# Mutating an antibody Fv against a mycobacterial DUF6247 protein

Target, a DUF6247 family protein from Mycobacteriaceae: MPEDALLPRNGPAIRAALAKAAPDELPEFEAEFRIALAETDNNFDLARMNRVLDRWLGRLHLRLKPPTES

Starting Fv, with heavy chain (HC) and light chain (LC) each numbered sequentially: VH: EVQLQQSGPELVKPGASVKMSCKASGYTFTSYAIHWVKQKPGQGLEWIGYINTRSGEAKYNEKFKGKATLTSDKSSSTAYMELSSLASEDSAVYYCARLKYLLGFRYWGQGTLVTVSA VL: NIMMTQSPSSLAVSAGEKVTMSCKSSQSVFQSLIGEHLLAWYQQKPGQSPKLLIYWASNRESGVPDRFTGSGSGTDFTLTISSVQAEDLAVYYCHQLGSPLTFGGGTKLEIK

Folding the sequences together gives this model.
């Protein structure tokens, strides 16, 4: 959680964190990142990229602090 | 393979207009904007603007507003540029080009030569 | 608008020599969400359309020979050709992909 608050909100930082914490999720992240880039190609609007980055930061947060059992 | 095929050269008189085409193939036309770039003989590259092929909205370099009009036709996968009130400074090769993942213009048409001659 | 200034405007070298050319932007071309400098280099051989060489300042496009190296950050960027070949005769352009897109004025490379 403190590392998530300090993690730069960009593609390279998330890629590096996933490589360490959950390397099996890297292909999914790269696919979503590329789709967001392709949408930006058509309209120069980063809205999709923002949503992708927020979603993956949230997934990294859940992985580092999993839900309480019981 | 992605291809951008442009219309042939134009020889026109000052004051006339010209409309050129850029036919795209090898990808989903409405997924990527088409950009236009001017190059005068022996000179550098100048960005004109782009057409959003999904919405039909165009954006222009301020220098080319009123000179260039960008349109597209989804059904034929073709982008168009019309240049109005032609003058000698409009003599150039005009390229259409497409981005890939904000890397740069990976795909270019072969260019359309426009010559404005009195 | 971000202005792109290339230098030198032209140069001539012998085959096998090292060439370095500069591209400077009037403001940073770094895109914070993408985490990359949105700067590309193109090669345009006589009579041809431009060809993408380098993307995001330092990444070589597929099929581009290893002798081409892009470097730099912030506002200062360099294209280096480590051992120039005869087929490298071209004009080289830098390009920033912010809005509006702008190109540098080009560097013409001649091979003696």
């Amino acid at each position: 959680m403190p590392e998530d608050a300090l993690l730069p909100r960009n593609g390279p930082a998330i890629r590096a964190a996933l490589a360490k914490a959950a390397p099996d999720e890297l292909p999914e992240f790269e696919a979503e990142f590329r789709i967001a880039l392709a949408e930006t190609d058509n309209n120069f609007d980063l809205a999709r990229m923002n949503r992708v980055l927020d979603r993956w930061l949230g997934r990294l947060h859940l992985r580092l602090k999993p839900p309480t059992e019981s | 393979e992605v291809q951008l095929q442009q219309s042939g050269p134009e020889l026109v008189k000052p004051g006339a207009s010209v409309k050129m085409s850029c036919k795209a193939s090898g990808y989903t036309f409405t997924s990527y904007a088409i950009h236009w770039v001017k190059q005068k003989p022996g000179q550098g590259l100048e960005w004109i603007g782009y057409i959003n092929t999904r919405s039909g909205e165009a954006k222009y370099n301020e220098k080319f507003k009123g000179k260039a009009t960008l349109t597209s036709d989804k059904s034929s996968s073709t982008a168009y540029m019309e240049l109005s009130s032609l003058a000698s400074e409009d003599s150039a090769v005009y390229y259409c080009a497409r981005l890939k993942y904000l890397l740069g213009f990976r795909y270019w048409g072969q260019g359309t030569l426009v010559t404005v001659s009195a | 608008n971000i202005m792109m200034t290339q230098s030198p405007s032209s140069l001539a070298v012998s085959a096998g020599e090292k060439v370095t050319m500069s591209c400077k932007s009037s403001q940073s071309v770094f895109q914070s969400l993408i985490g990359e400098h949105l700067l590309a280099w193109y090669q345009q051989k006589p009579g041809q359309s431009p060809k993408l060489l380098i993307y995001w300042a330092s990444n070589r496009e597929s099929g581009v020979p290893d002798r081409f190296t892009g470097s730099g950050s912030g506002t200062d960027f360099t294209l280096t050709i480590s051992s120039v070949q005869a087929e490298d005769l071209a004009v080289y352009y830098c390009h920033q992909l912010g809005s509006p897109l702008t190109f540098g004025g080009g560097t013409k490379l001649e091979i003696k």

All structures and outcomes here are predicted by a model, and none has been tested experimentally.

## CDR-L1 and the heavy-chain loops

Is the LC Q31→L variant predicted to bind the target less well than the reference, meaning the best design so far (here, the starting Fv)?

Result: Yes, less well, so the reference stays. The glutamine only grazes target L46, whereas leucine rests against it. LC I34 also reaches target F33, but HC Y32 loses target A38. Added hydrophobic contact evidently does not guarantee a gain.

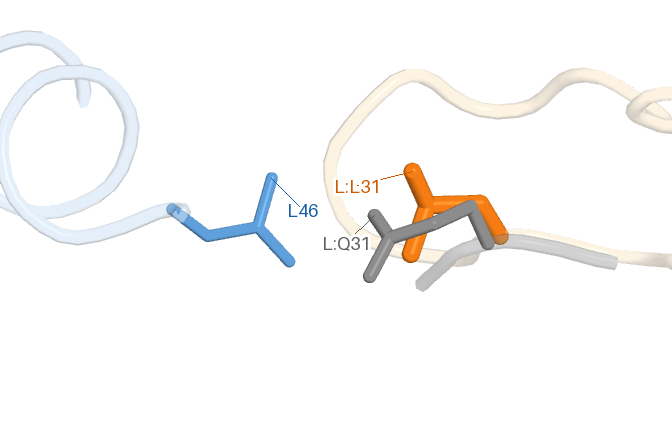
LC Q31→L beside target L46, with the old side chain in gray, the new one in orange and target residues in blue. Only one of the repeated predictions is pictured each time, with dashes for its possible hydrogen bonds; a bond that most other predictions lack is treated as absent in the text.

How does HC S31→G/Y50→F/Y101→D/L102→F alter the modelled interaction with the target?

Result: It leaves the interaction about the same and is not kept. HC F50 meets target F44 as the tyrosine did, and HC F102 trades target L37 for F44. HC D101 gives up the ring's contacts with target R34, L37 and A38 and brings a like charge near target D41, though its backbone still hydrogen bonds there. Gains and losses may cancel.

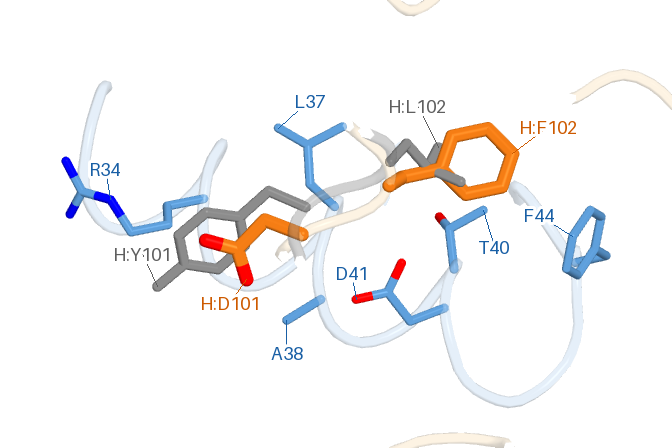
HC L102→F and Y101→D with target R34, L37, A38, T40, D41 and F44.

Is HC Y32→H/A33→G/L99→I/Y101→E a neutral change for predicted binding?

Result: Yes, roughly neutral, and the reference stands. HC H32 and the backbone of HC G33 gain hydrogen bonds to target D41, while HC L102 loses its own. HC I99 keeps target F44 but not D41, and HC E101 keeps target L37 but not R34 or A38. The new polar contacts may offset the lost packing.

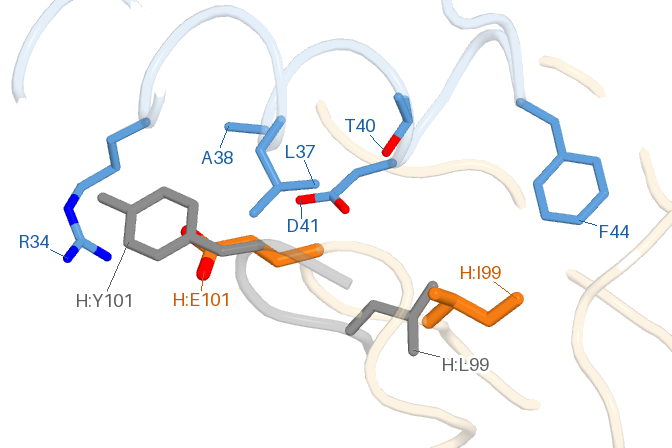
HC Y101→E and L99→I with target R34, L37, A38, T40, D41 and F44.

Is the LC I34→T variant expected to bind less well than the reference?

Result: Yes, far less well, and it is discarded. The isoleucine in CDR-L1 lies against target L37, but with threonine the model cannot place the Fv reliably. A smaller, more polar side chain probably suits this hydrophobic helix surface poorly.

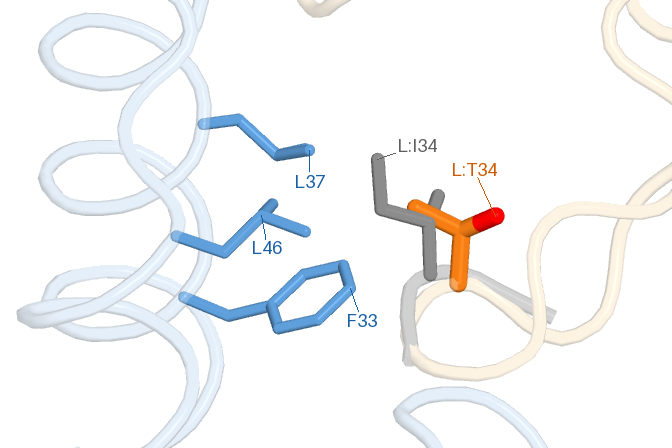
LC I34→T near target F33, L37 and L46.

## CDR-H2 and the region around target N42

What does HC R54→P do to the predicted interaction?

Result: It leaves it essentially unaltered, so arginine stays. Proline sits against target N42, which arginine only brushes, while HC L102 loses target L37. This CDR-H2 position seems not to need a positive charge.

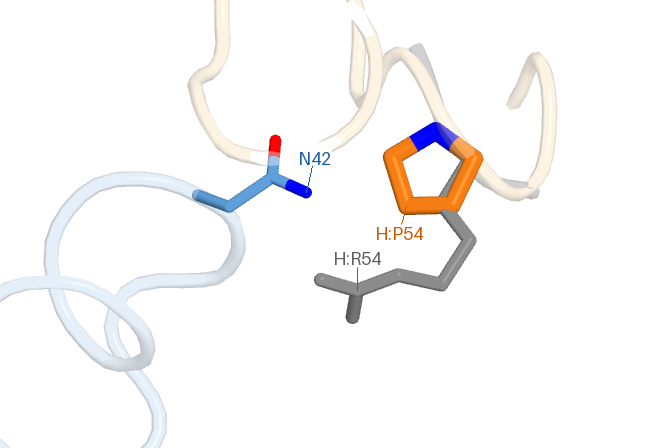
HC R54→P beside target N42.

Is HC Y50→R/N52→T/L99→A with LC I34→V neutral for computed binding?

Result: No, it is strongly detrimental and is dropped. In the reference, HC Y50 and L99 contact target F44, HC N52 hydrogen bonds to the backbone of target N42, and LC I34 meets target L37. The variant has no dependable docked structure. Disturbing several parts of the interface at once may be too much, but no single mutation can be blamed.

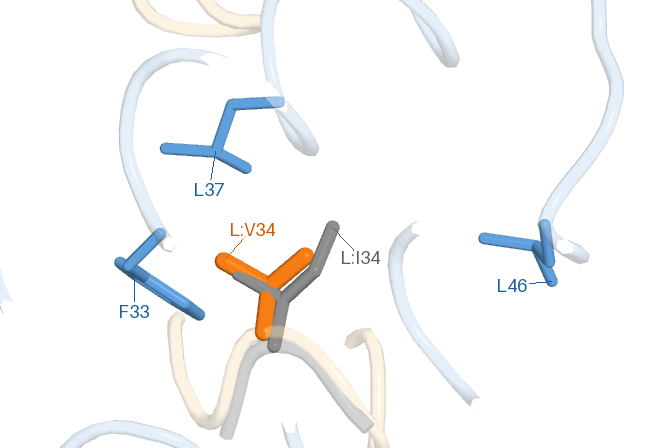
LC I34→V near target F33, L37 and L46.

Is the HC N52→D/Y101→F variant predicted to bind less well than the reference?

Result: Yes, less well, and it is set aside. HC F101 preserves the tyrosine's contacts, but HC D52 loses the hydrogen bond to the backbone of target N42. Asparagine can donate such a bond and charged aspartate cannot, making this the likelier cause, though the mutations are not tested separately.

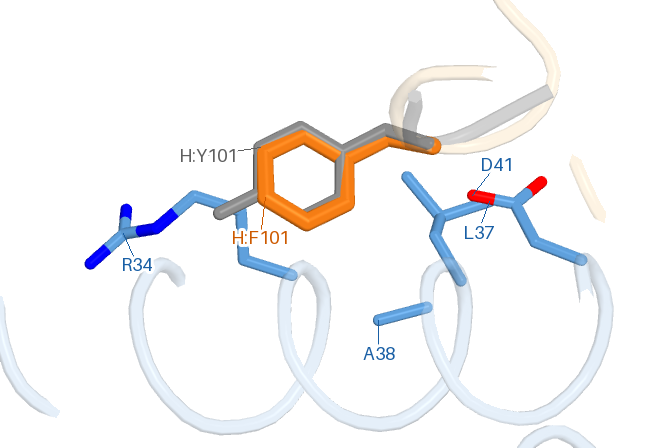
HC Y101→F with target R34, L37, A38 and D41.

## The light-chain loops and CDR-H1

How does LC G35→N/H37→N alter the modelled interaction?

Result: The interaction is enhanced, and this variant becomes the reference. LC N35 nestles against target N10 and P12, which glycine hardly reaches, while LC position 37 makes no lasting contact with either side chain. LC I34 gains target F33, although HC Y32, L99 and L102 lose target A38, D41 and L37, respectively. Filling the space beside target N10 and P12 plausibly helps, but the credit belongs to the pair.

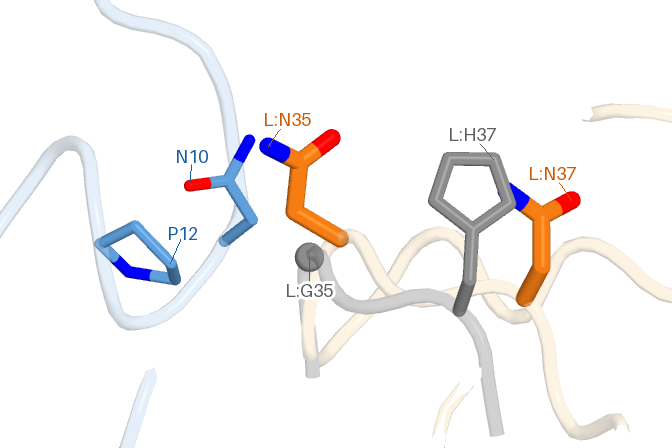
LC G35→N and H37→N with target N10 and P12.

Is LC L97→I a neutral change as far as predicted binding goes?

Result: No, it is beneficial and is carried into the reference. Leucine at this CDR-L3 position only skims target F44, whereas isoleucine packs against it. The two are the same size, so the gain probably comes from a branching pattern that fits the aromatic side chain better.

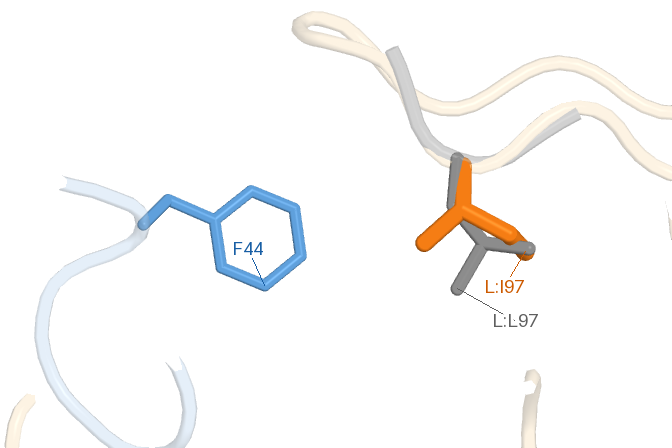
LC L97→I beside target F44.

Is the variant with HC Y32→R/L103→Q/R106→A and LC P100→S expected to bind less well than the reference?

Result: No, it is expected to bind better, and the new reference carries all four mutations. Where tyrosine simply lies against target D41, HC R32 adds a salt bridge and also reaches target A38. HC L99 and L102 regain contacts with target D41, while HC A33, Y50 and T53 lose hydrogen bonds to target D41, N43 and N42, respectively. Charge pairing is an appealing explanation, but the other three mutations, which make no stable target contact, could contribute indirectly.

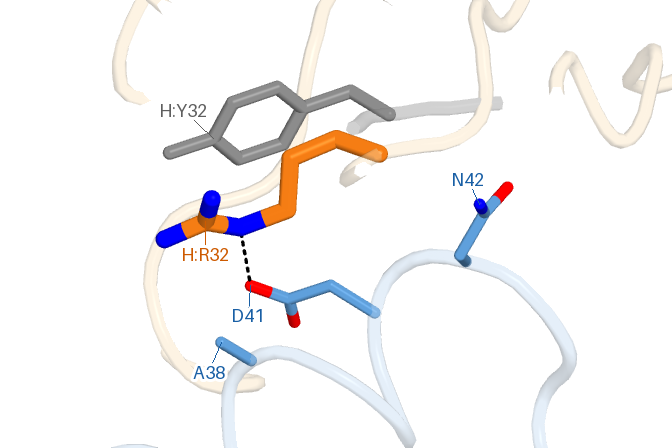
HC Y32→R with target A38, D41 and N42.

What effect does LC I34→F/N35→Q have on the computed interaction?

Result: The interaction is diminished, and the reference holds. LC F34 adds target L37 and M49 to the isoleucine's contact with F33, and LC Q35 keeps target N10 and P12. However, LC L33 loses target M49. The larger side chains may crowd the loop and displace this neighbor.

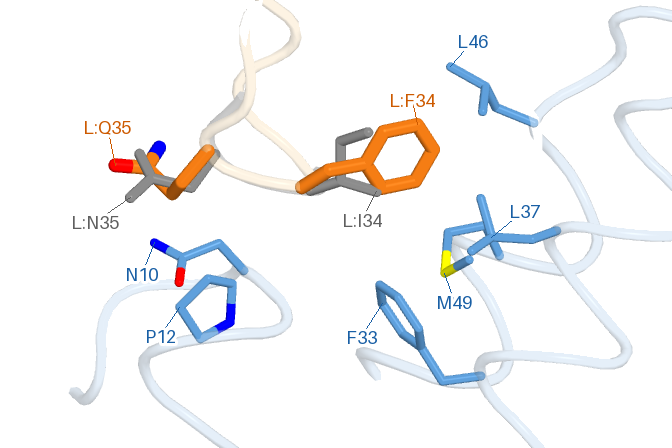
LC I34→F and N35→Q with target N10, P12, F33, L37, L46 and M49.

## CDR-H3 and the target helix

Is HC L102→G neutral for predicted binding?

Result: No, it is highly detrimental, so leucine stays. The leucine covers target L37 and T40, and its backbone hydrogen bonds to target D41. Glycine sustains none of this, and neighboring HC Y101 loses target L37 and A38. A bulky hydrophobic side chain here appears to seat CDR-H3 on the helix.

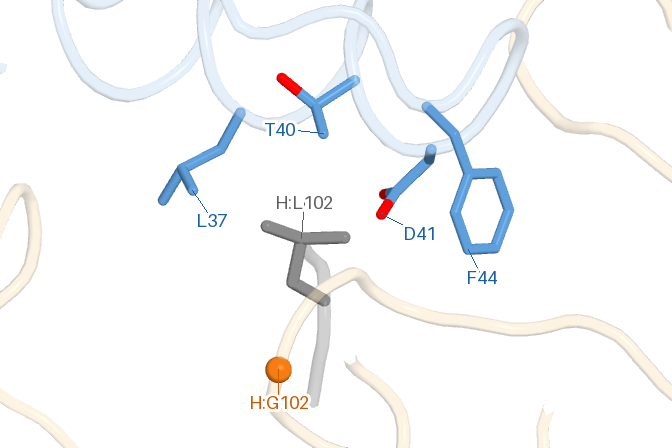
HC L102→G with target L37, T40, D41 and F44.

Is the variant with HC S31→R/A33→S/L102→N and LC L33→V predicted to bind less well than the reference?

Result: Yes, much less well, and it is not kept. HC S33 and N102 add hydrogen bonds to target N42 and D41, respectively, while HC R31 remains peripheral. But HC N102 gives up target L37 and T40, and the shorter LC V33 misses target L46. HC R32 also loses its salt bridge, and HC T30 its bond to target N42. The new hydrogen bonds apparently cannot repay these combined losses.

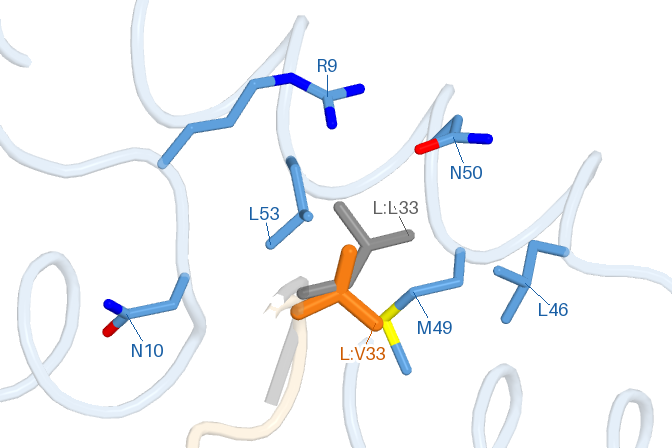
LC L33→V with target R9, N10, L46, M49, N50 and L53.

How does HC Y101→I alter the modelled interaction?

Result: It is diminished, and tyrosine is retained. Isoleucine keeps target L37 and the backbone bond to target D41 but misses R34 and A38. Reduced coverage may matter, yet the earlier aspartate and glutamate variants also lost these contacts and broke even. Their accompanying mutations may have compensated, so the contacts alone do not settle the cause.

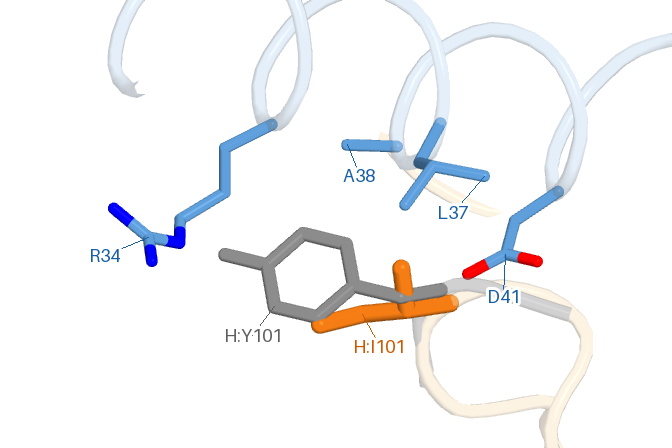
HC Y101→I with target R34, L37, A38 and D41.

## The heavy chain around target D41 and F44

Is HC T30→S a neutral change for expected binding?

Result: Yes, about neutral, and the reference is unchanged. Both residues hydrogen bond to target N42 through their backbone, which likely makes threonine's methyl group dispensable.

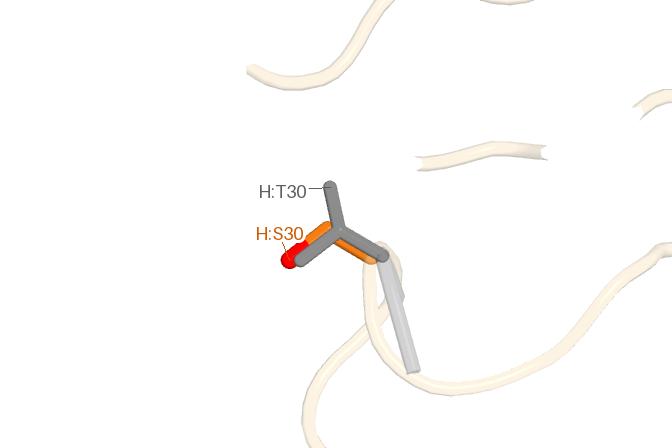
HC T30→S, with no target residue close enough to be drawn.

Is the HC R32→W/H35→M variant predicted to bind less well than the reference?

Result: Yes, less well, and it is dropped. Tryptophan still contacts target A38 and D41 but cannot form the salt bridge. HC M35 loses the histidine's contact with target F44, and LC I97 lets go of F44 too. Either site could explain the decline, which new contacts from HC T53 and LC Q31 do not offset.

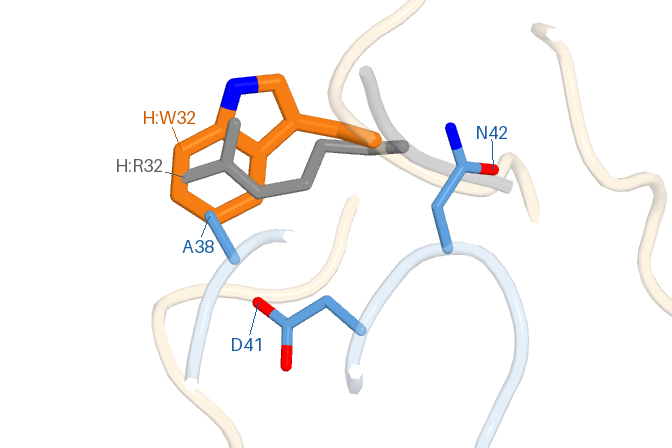
HC R32→W with target A38, D41 and N42.

What does HC R32→N with LC I34→Y do to the computed interaction?

Result: It weakens it, so the reference stays. The short, uncharged HC N32 loses the salt bridge and only brushes target A38, D41 and N42. LC Y34 keeps target F33 and adds L37. The lost charge pair is a reasonable suspect, but the other variant with a ring at LC position 34 also fared worse.

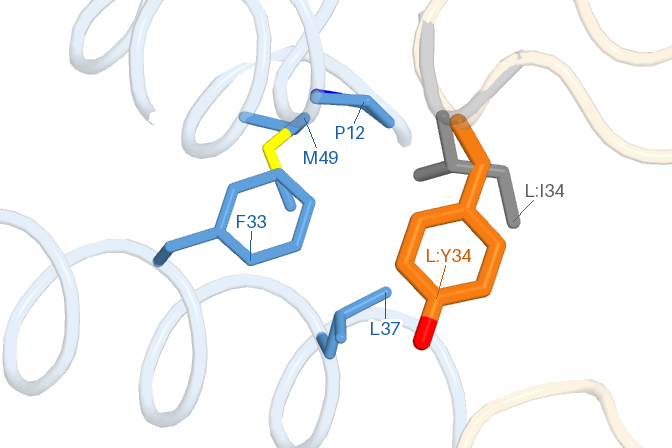
LC I34→Y with target P12, F33, L37 and M49.

Is HC L99→M neutral as far as predicted binding goes?

Result: Yes, essentially neutral, and it is not adopted. Methionine contacts target D41 and F44 just as leucine does, suggesting that a similarly sized hydrophobic side chain suffices. HC Y50 gains a hydrogen bond to the backbone of target N43, and HC L102 reaches target F44, without clear benefit.

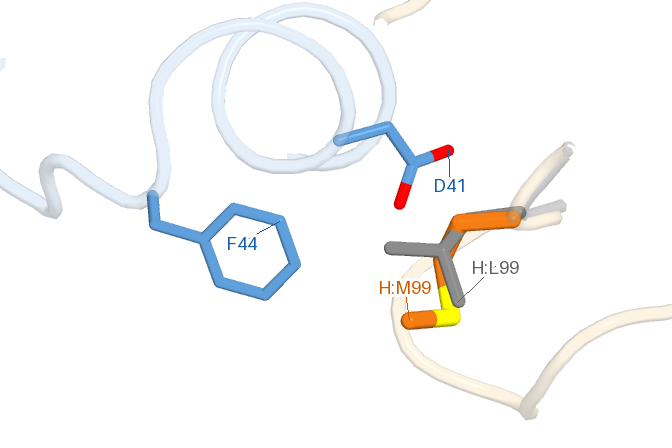
HC L99→M with target D41 and F44.

## What this target wants from a binder

The best design carries HC Y32→R/L103→Q/R106→A and LC G35→N/H37→N/L97→I/P100→S. It is predicted to bind far better than the starting Fv, and its interface is modelled with confidence.

Final sequence: VH: EVQLQQSGPELVKPGASVKMSCKASGYTFTSRAIHWVKQKPGQGLEWIGYINTRSGEAKYNEKFKGKATLTSDKSSSTAYMELSSLASEDSAVYYCARLKYLQGFAYWGQGTLVTVSA VL: NIMMTQSPSSLAVSAGEKVTMSCKSSQSVFQSLINENLLAWYQQKPGQSPKLLIYWASNRESGVPDRFTGSGSGTDFTLTISSVQAEDLAVYYCHQIGSSLTFGGGTKLEIK

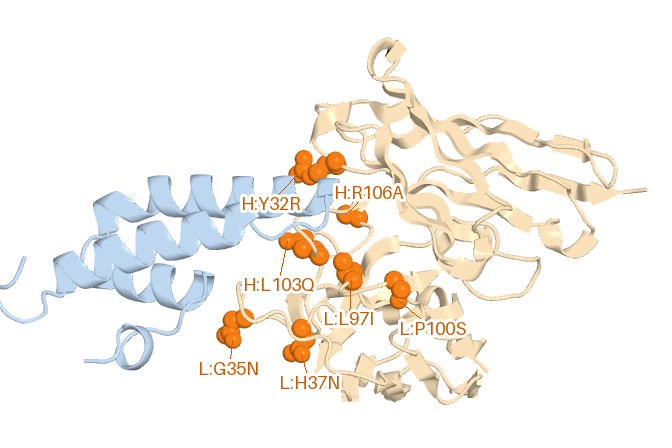
The whole final complex, with the target in pale blue, the binder in pale orange and the side chains that differ from the start as orange spheres.

The predictions favor surrounding target F44 with aromatic and aliphatic side chains: HC H35, Y50 and L99, and LC I97 and L101. Isoleucine at LC 97 is the one gain traced to a single mutation, while HC 99 accepts methionine.

Along the helix at target R34 to D41, they favor tyrosine over isoleucine at HC 101 and a bulky hydrophobic residue at HC 102, with both backbones bonding to target D41. Arginine at HC 32 complements the charge of D41, although its benefit is seen only alongside other mutations. Target N42 is held by the backbones of HC T30, A33 and T53, and by HC N52, where a hydrogen-bond donor seems preferable.

In CDR-L1, the predictions favor LC L33 bonding to the backbone of target G11 and covering L46, M49 and L53, LC I34 against target F33, and LC N35 beside target N10 and P12. Every variant that replaces LC I34 fares worse, though only threonine is tested alone.

Above all, the predictions argue against small or polar replacements for HC L102 and LC I34. They also caution against judging a variant by its new contacts, since these often come with losses elsewhere in the interface.